User: How does a binder grip a surface where acidic side chains, which are comfortable in water, lie among small hydrophobic patches? My target is a bacterial biotin-requiring enzyme, possibly a single domain of it, and my binder is a nanobody.

Target sequence: MIDVVMPQLGEDIAEATVSQWLVRVGDAVVKDQPLLEVETSKADVEIPSPTNGVVEAIVAAVGATVAKGDLLCRIDETRTG

Starting nanobody: EVQLVESGGGVVQPGGSLRLSCAASGFTLSDSAMYWYRQAAGIERELIASIFRSGSTRYVDSVKGRFTISRDNSENTMYLQMNSLRAEDTGLYYCAKGRYLGGAVIRPKPGDPYWGQGTLVTVSS

Co-folded model of the target and the binder:
């Protein structure tokens, strides 16, 4: 089980708002596939999956404010779709 | 310098097909996230298809099943195969380059230097 957390987007970006989830619980994903879009003061940003697997849980809801290190979702890397 | 040149647009009837090309120079296309956007008159540009560094693709619902994004890394060129075209597909089609930063992908904004000039697609009977 891999925790997908909000990455550091740069020194001056402290937080972002989840604008859209691009996958659902139960979807198979591959490494580098975007999972969600977040909106920052500087840009729209896509957060990619760090691994192949199946989406186990979505934790950060659309509209939530997330900061570096906040849990976004969990991926079961032992499964393939 | 980064350059993107779109081609392949034209006039087709509903139900027809077109293949758009996006020739890239100044960077390796397969190292980037690449996007197709379209813009109908009076509307903001709409993201329609994406291809990521891994080769994964994503489509918006309105084009899913009809459009296919692909790339030819040896020609440094991205393509959009558009099938079953509809009147609502009419617009100016742009390719655009994203950037990877800290494991995230930064999508291009209007005004960034990572856009082509666009190729016009007109679907009319």
């Amino acid at each position: 089980m891999i925790d997908v957390v909000m990455p550091q987007l740069g020194e001056d970006i402290a937080e972002a708002t989840v604008s859209q989830w691009l996958v659902r619980v139960g979807d198979a994903v591959v490494k580098d596939q975007p999972l969600l879009e977040v909106e920052t003061s500087k840009a729209d940003v896509e957060i990619p999956s760090p691994t192949n697997g199946v989406v186990e849980a979505i934790v950060a809801a659309v509209g939530a404010t997330v900061a570096k290190g906040d849990l976004l979702c969990r991926i079961d890397e032992t499964r393939t779709g | 310098e980064v350059q993107l040149v779109e081609s392949g647009g034209g006039v087709v009837q509903p139900g027809g097909s077109l293949r758009l090309s996006c020739a890239a120079s100044g960077f390796t296309l397969s190292d980037s996230a690449m996007y197709w956007y379209r813009q109908a008159a009076g509307i903001e540009r709409e993201l329609i298809a994406s291809i990521f560094r891994s080769g994964s693709t994503r489509y918006v619902d309105s084009v899913k099943g009809r459009f296919t994004i692909s790339r030819d890394n040896s020609e440094n060129t991205m393509y959009l195969q558009m099938n079953s075209l509809r009147a609502e597909d009419t617009g100016l089609y742009y390719c655009a380059k994203g950037r990877y930063l800290g494991g995230a992908v930064i999508r291009p904004k209007p005004g960034d230097p990572y856009w082509g000039q666009g190729t016009l697609v007109t679907v009319s009977s």

Model: Covering a carboxylate strips away some of its water, so a binder generally has to offer polar partners in return while also fitting the nonpolar surface nearby. Every structure and outcome here is computed, with verdicts resting on predictions rather than measured binding. Residues are numbered sequentially along each chain, without an antibody numbering scheme, and each trial is compared with the baseline, the best design so far.

User: What happens with I106→Y, in the nanobody's CDR3?

Model: Predicted affinity rises. I106 rests against target V45, and tyrosine keeps that contact while adding a hydrogen bond to the backbone of target L9, a plausible source of the gain. Elsewhere, binder R53 and Y100 gain contacts with target D32, and Y100 with target P48, though binder R107 loses its salt bridge to target D44. Y106 joins the baseline.

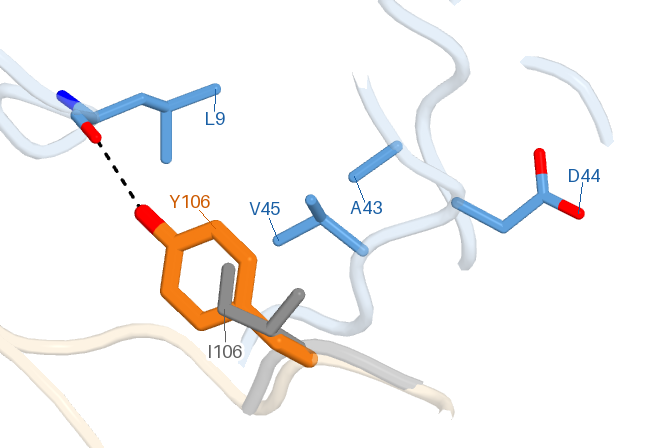
I106→Y beside target L9, A43, D44 and V45, with the old side chain gray, the new one orange and target residues blue. Here and below, any dashes link polar atoms that lie close in one sampled model; the discussion ignores those that don't recur across predictions.

User: What about Y35→H, in CDR1?

Model: The modelled interaction gets much weaker. Y35 hydrogen-bonds to target E46, and histidine may be too short to do the same. The variant cannot be placed reliably on the target, however, so there are no new contacts to check that idea against.

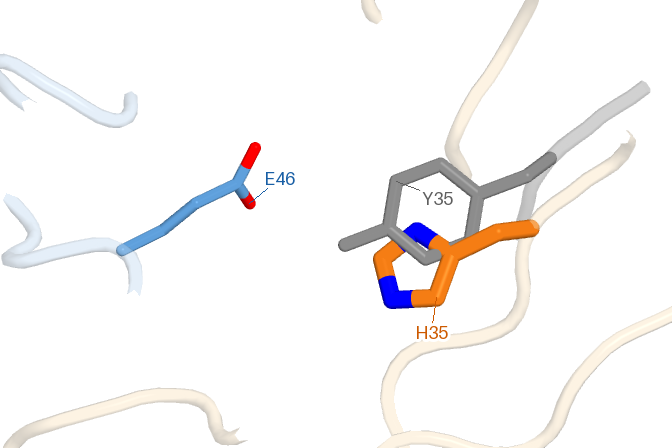
Y35→H with target E46.

User: And F52→Y, in CDR2?

Model: This mutation is predicted to be highly advantageous. Phenylalanine lies against target P34 and E46, and tyrosine preserves both contacts while adding a hydrogen bond to E46. The two side chains differ by just a hydroxyl, so the benefit probably comes from giving the carboxylate a donor on a ring that already fits. Y52 is carried forward.

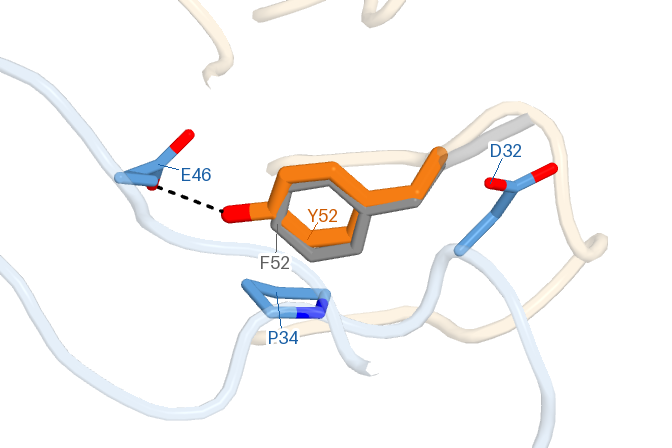
F52→Y with target D32, P34 and E46.

User: How does Y52→N compare with that baseline?

Model: Predicted affinity falls steeply. Asparagine only grazes target D32 and P34, giving up both the ring's packing and the bond to target E46. Binder R53 and Y100 also lose contacts with D32. A polar group seems of little use here without the reach and surface of the ring.

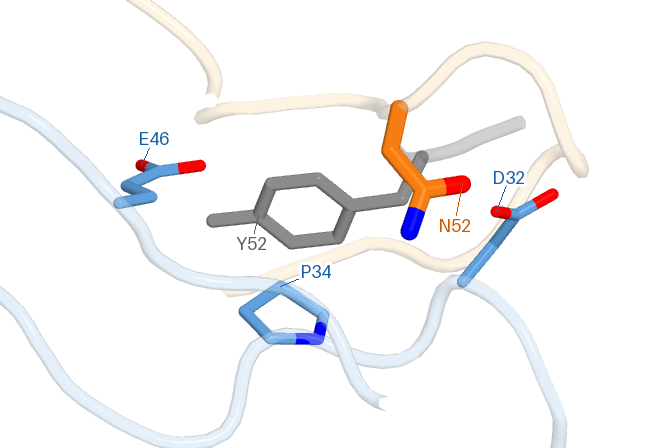
Y52→N with target D32, P34 and E46.

User: What does R58→E do, further along CDR2?

Model: It makes the nanobody far less likely to bind, by the model. In the baseline, R58 forms salt bridges with target E37 and E46, hydrogen-bonds to target Q20 and leans on target L22. Glutamate retains only the L22 contact. Reversing the charge beside two carboxylates probably turns attraction into repulsion.

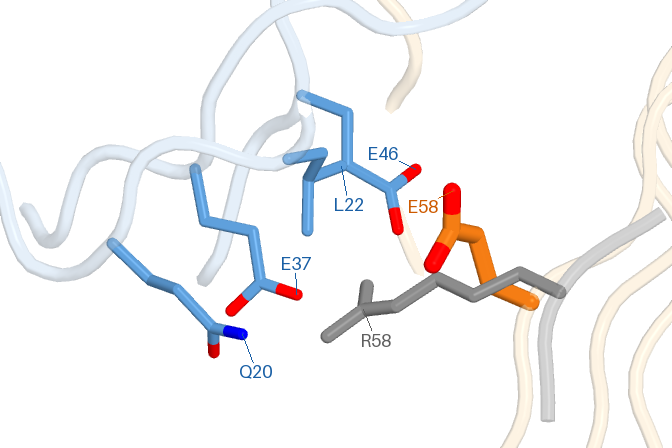
R58→E with target Q20, L22, E37 and E46.

User: How does Y100→N fare in CDR3?

Model: It is expected to hurt. Y100 hydrogen-bonds to the backbone of target D32 and sits against both that residue and target P48. Asparagine makes no consistent contact with the target, presumably because it cannot span the same distance.

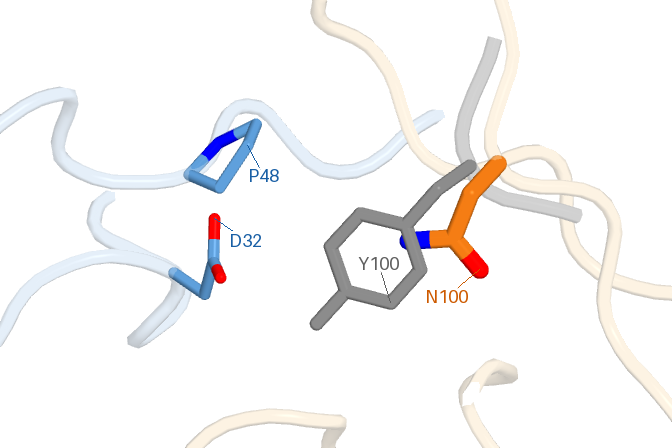
Y100→N with target D32 and P48.

User: And Y100→S at the same position?

Model: The modelled interaction weakens here too. Serine holds none of the tyrosine's contacts, and packing also disappears between binder R53 and target D32, and between binder V105 and target E46 and P48. A hydroxyl alone appears insufficient without the ring that carries it to the surface.

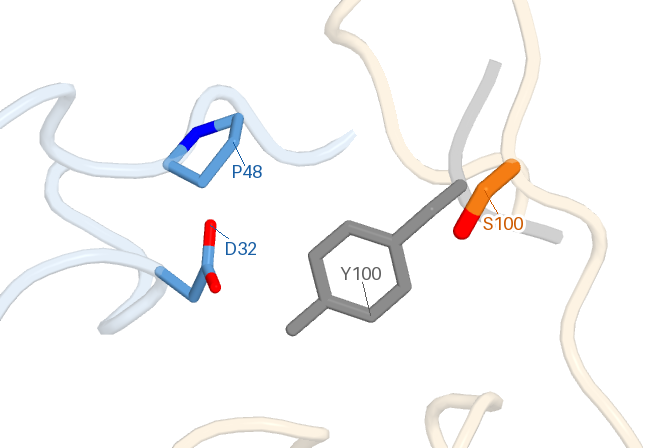
Y100→S with target D32 and P48.

User: What is the outcome for A104→L, also in CDR3?

Model: It is predicted to be severely damaging. Alanine lightly brushes target P7, L9 and the stretch from V45 to P48. Leucine packs more fully against target P7, L9, V45 and I47, but binder R53 and S54 lose contacts with target D32, including the R53 salt bridge. The extra bulk may shift how the nanobody sits, improving local packing at the expense of CDR2.

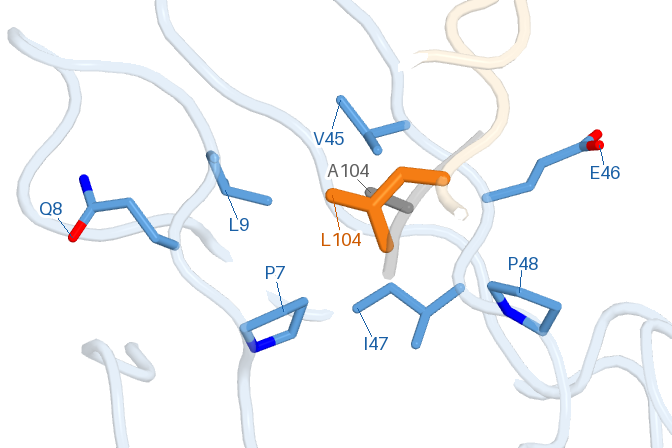
A104→L with target P7, Q8, L9 and V45 through P48.

User: Back in CDR1, what about Y35→F?

Model: Predicted affinity drops sharply. Removing the hydroxyl removes the hydrogen bond to target E46, leaving the ring in only faint contact. Binder R53 and S54 also stop packing against target D32, and binder R58 loses its salt bridge to target E37. Since the ring is preserved, this trial points to the hydroxyl as the important feature.

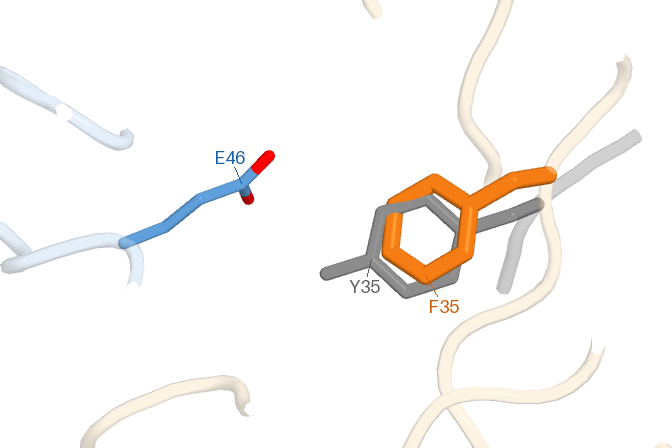
Y35→F with target E46.

User: What comes of V105→I in CDR3?

Model: The modelled interaction gets stronger. Both residues make a backbone-to-backbone hydrogen bond with target E46 and nestle against target E46 and P48. The extra carbon may fill the space better, but the unchanged contacts do not explain the gain. I105 enters the baseline alongside Y52 and Y106.

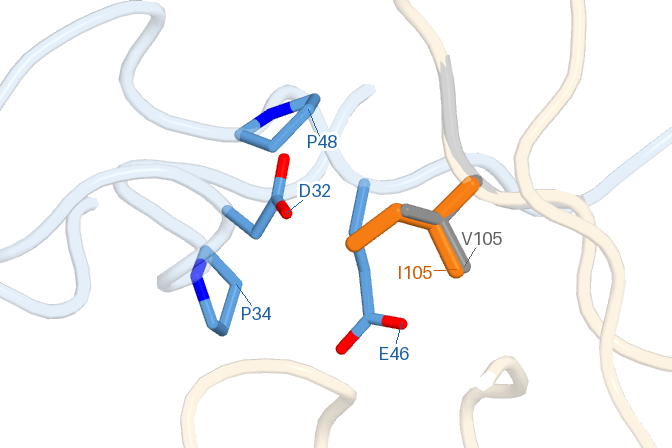
V105→I with target D32, P34, E46 and P48.

User: And G102→D, in the same loop?

Model: It is predicted to be tolerated, with no clear change. Glycine and aspartate both merely skim target P7 and Q8, so the new charge probably remains in water at the edge of the interface. The baseline keeps G102.

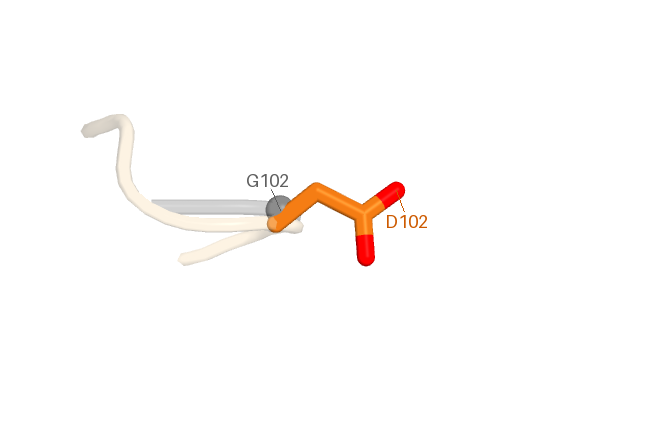
G102→D, with no target residue close enough to be drawn.

User: What does R53→Q do in CDR2?

Model: Predicted affinity falls. Arginine packs against target D32 and forms a salt bridge with it, whereas neutral glutamine hardly reaches it. Binder Y100 also loses its contacts with target D32 and P48, suggesting that these two binder residues support each other's placement.

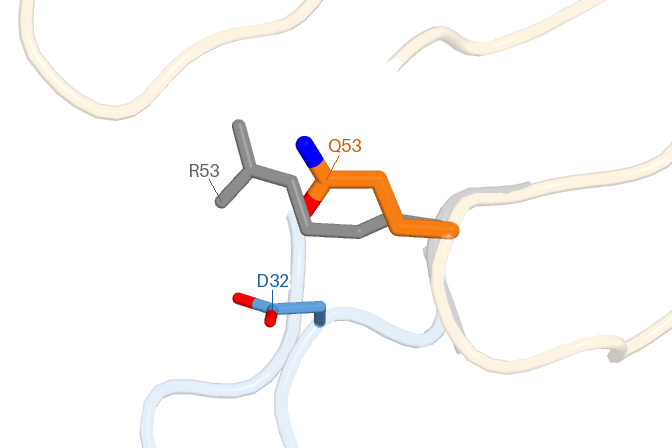
R53→Q with target D32.

User: How about R53→L?

Model: This variant is also less likely to bind, by the model. Leucine cannot form the salt bridge and finds no lasting target contact. Binder S54 and Y100 lose their hold on target D32, although binder Y35 gains packing against target E46. With both a polar and a nonpolar replacement falling short, arginine's charge and length probably matter.

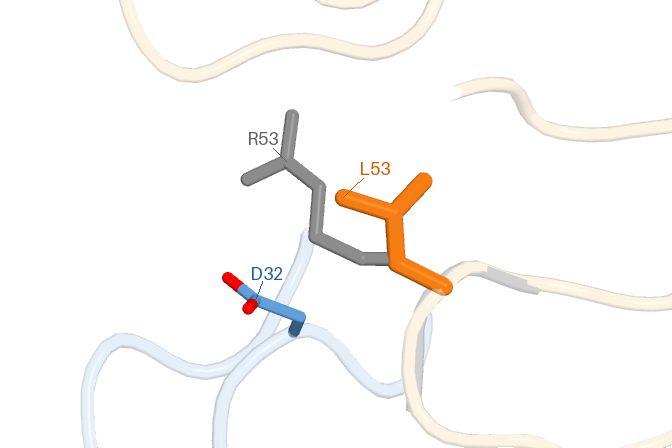
R53→L with target D32.

User: What happens with Y52→W?

Model: The mutation is expected to hurt. Like tyrosine, tryptophan lies against target P34 and E46 and hydrogen-bonds to E46, so its own contacts offer no explanation. Binder Y35 gains packing against E46, while binder R58 loses its salt bridges to target E37 and E46. The larger ring may disturb its neighbours, though the cause is uncertain.

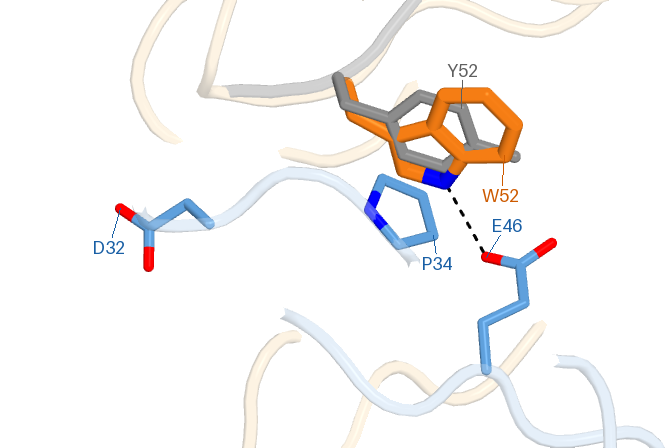
Y52→W with target D32, P34 and E46.

User: And S56→D, also in CDR2?

Model: Predicted affinity stays about level. Either side chain rests on target Q33. Binder R58 gains a hydrogen bond to the backbone of target L22 while losing its bond to target Q20 and both salt bridges. Losing those bridges is therefore not always costly, which cautions against blaming them alone for the tryptophan result. S56 stays in the baseline.

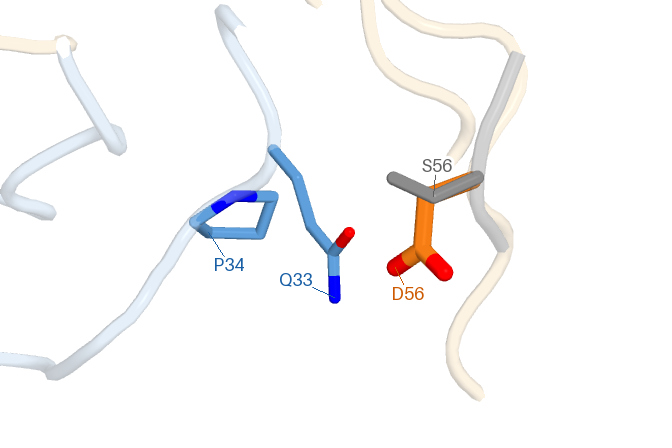
S56→D with target Q33 and P34.

User: How does R107→N fare in CDR3?

Model: The modelled interaction gets weaker. R107 forms a salt bridge with target E37, pairs its backbone with that of target D44, and lies along target D44 and E46. Asparagine has only glancing contact with all three. This acidic cluster appears to suit a long, positively charged side chain.

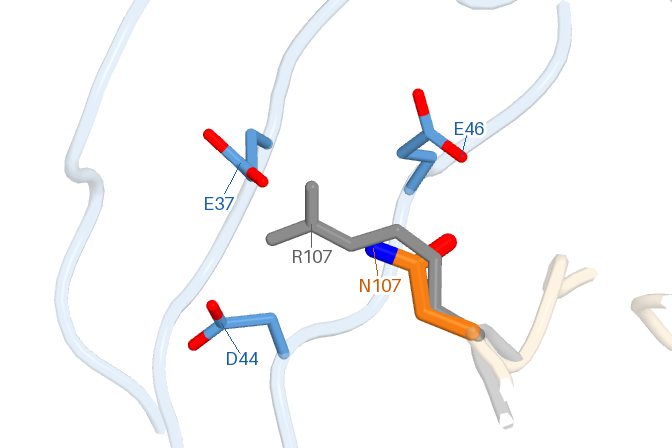
R107→N with target E37, D44 and E46.

User: What about Y52→R?

Model: By the model, binding becomes far less likely. Tyrosine supplies packing against target P34 and E46 plus a hydrogen bond, while the arginine variant yields no trustworthy bound arrangement to compare. One inference is that positive charge cannot replace a well-fitting ring, even beside an acidic residue.

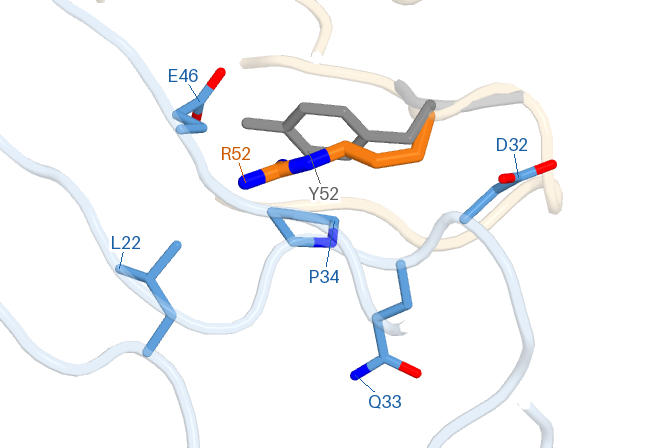
Y52→R laid onto the earlier design's pose, with target L22, D32, Q33, P34 and E46.

User: What does I105→F do?

Model: It is predicted to be very damaging. Phenylalanine keeps the backbone hydrogen bond to target E46 and the contact with target P48, but no longer packs against E46. Binder R53 and Y100 also lose contacts with target D32. The broad, rigid ring probably fits poorly in a space that accommodates valine or isoleucine.

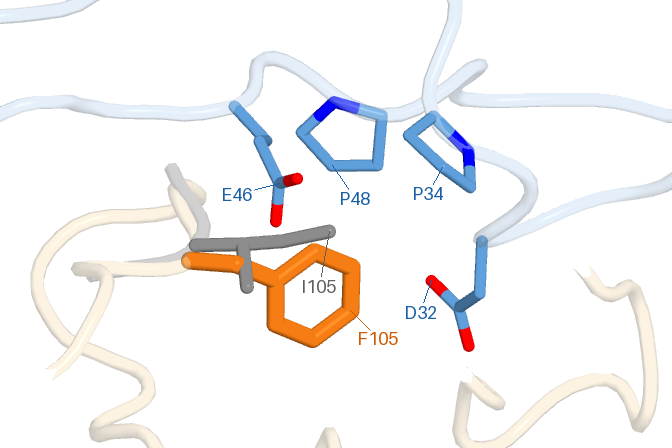
I105→F with target D32, P34, E46 and P48.

User: And K109→R, in CDR3?

Model: The modelled interaction is essentially unchanged. Lysine hydrogen-bonds to the backbone of target K42, whereas arginine only brushes that residue. The bond seems to contribute little, perhaps because water readily replaces it. The baseline retains K109.

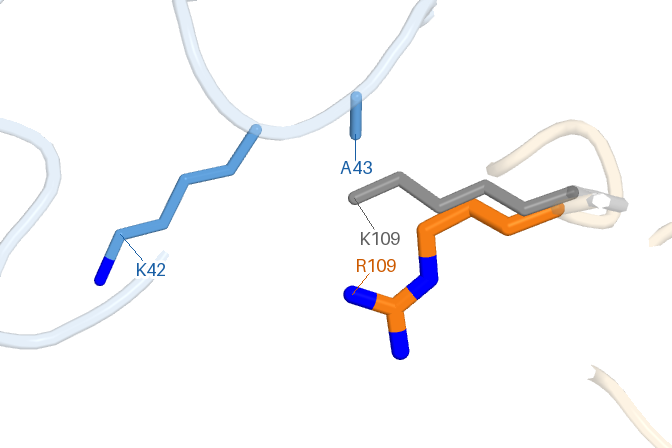
K109→R with target K42 and A43.

User: Which design comes out best overall?

Model: The one carrying F52→Y, V105→I and I106→Y. Its modelled interaction is much stronger than that of the starting nanobody, and its interface is predicted with confidence.

Final nanobody: EVQLVESGGGVVQPGGSLRLSCAASGFTLSDSAMYWYRQAAGIERELIASIYRSGSTRYVDSVKGRFTISRDNSENTMYLQMNSLRAEDTGLYYCAKGRYLGGAIYRPKPGDPYWGQGTLVTVSS

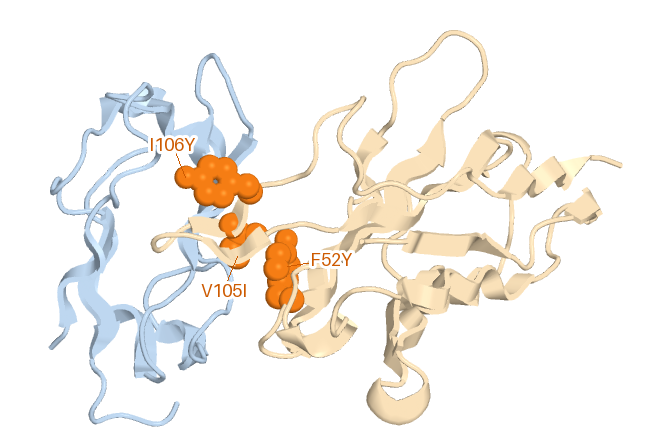
The whole final complex, with the target pale blue, the binder pale orange and the side chains that differ from the start shown as orange spheres.

User: So what does this target want from a binder?

Model: The predictions favor well-placed hydrogen bonds around target E46, supplied by tyrosines at binder positions 35 and 52 and by the backbone at 105, where isoleucine is the best side chain tried. They also favor tyrosines at binder positions 100 and 106, each combining packing with a hydrogen bond to the target's backbone. Arginines suit the surrounding acids: binder R53 for target D32, binder R58 for target E37 and E46, and binder R107 for target E37.

The changes to avoid, by the same predictions, are removing the hydroxyl at binder position 35, replacing the tyrosine at 52 or 100, neutralizing 53 or 107, and reversing the charge at 58. Size matters too, with alanine preferred to leucine at 104 and a branched aliphatic side chain preferred to phenylalanine at 105. Binder positions 56, 102 and 109 accept the replacements tried without a predicted gain. Overall, the modelled interface favors modest additions that preserve existing packing and give the target's polar groups a partner.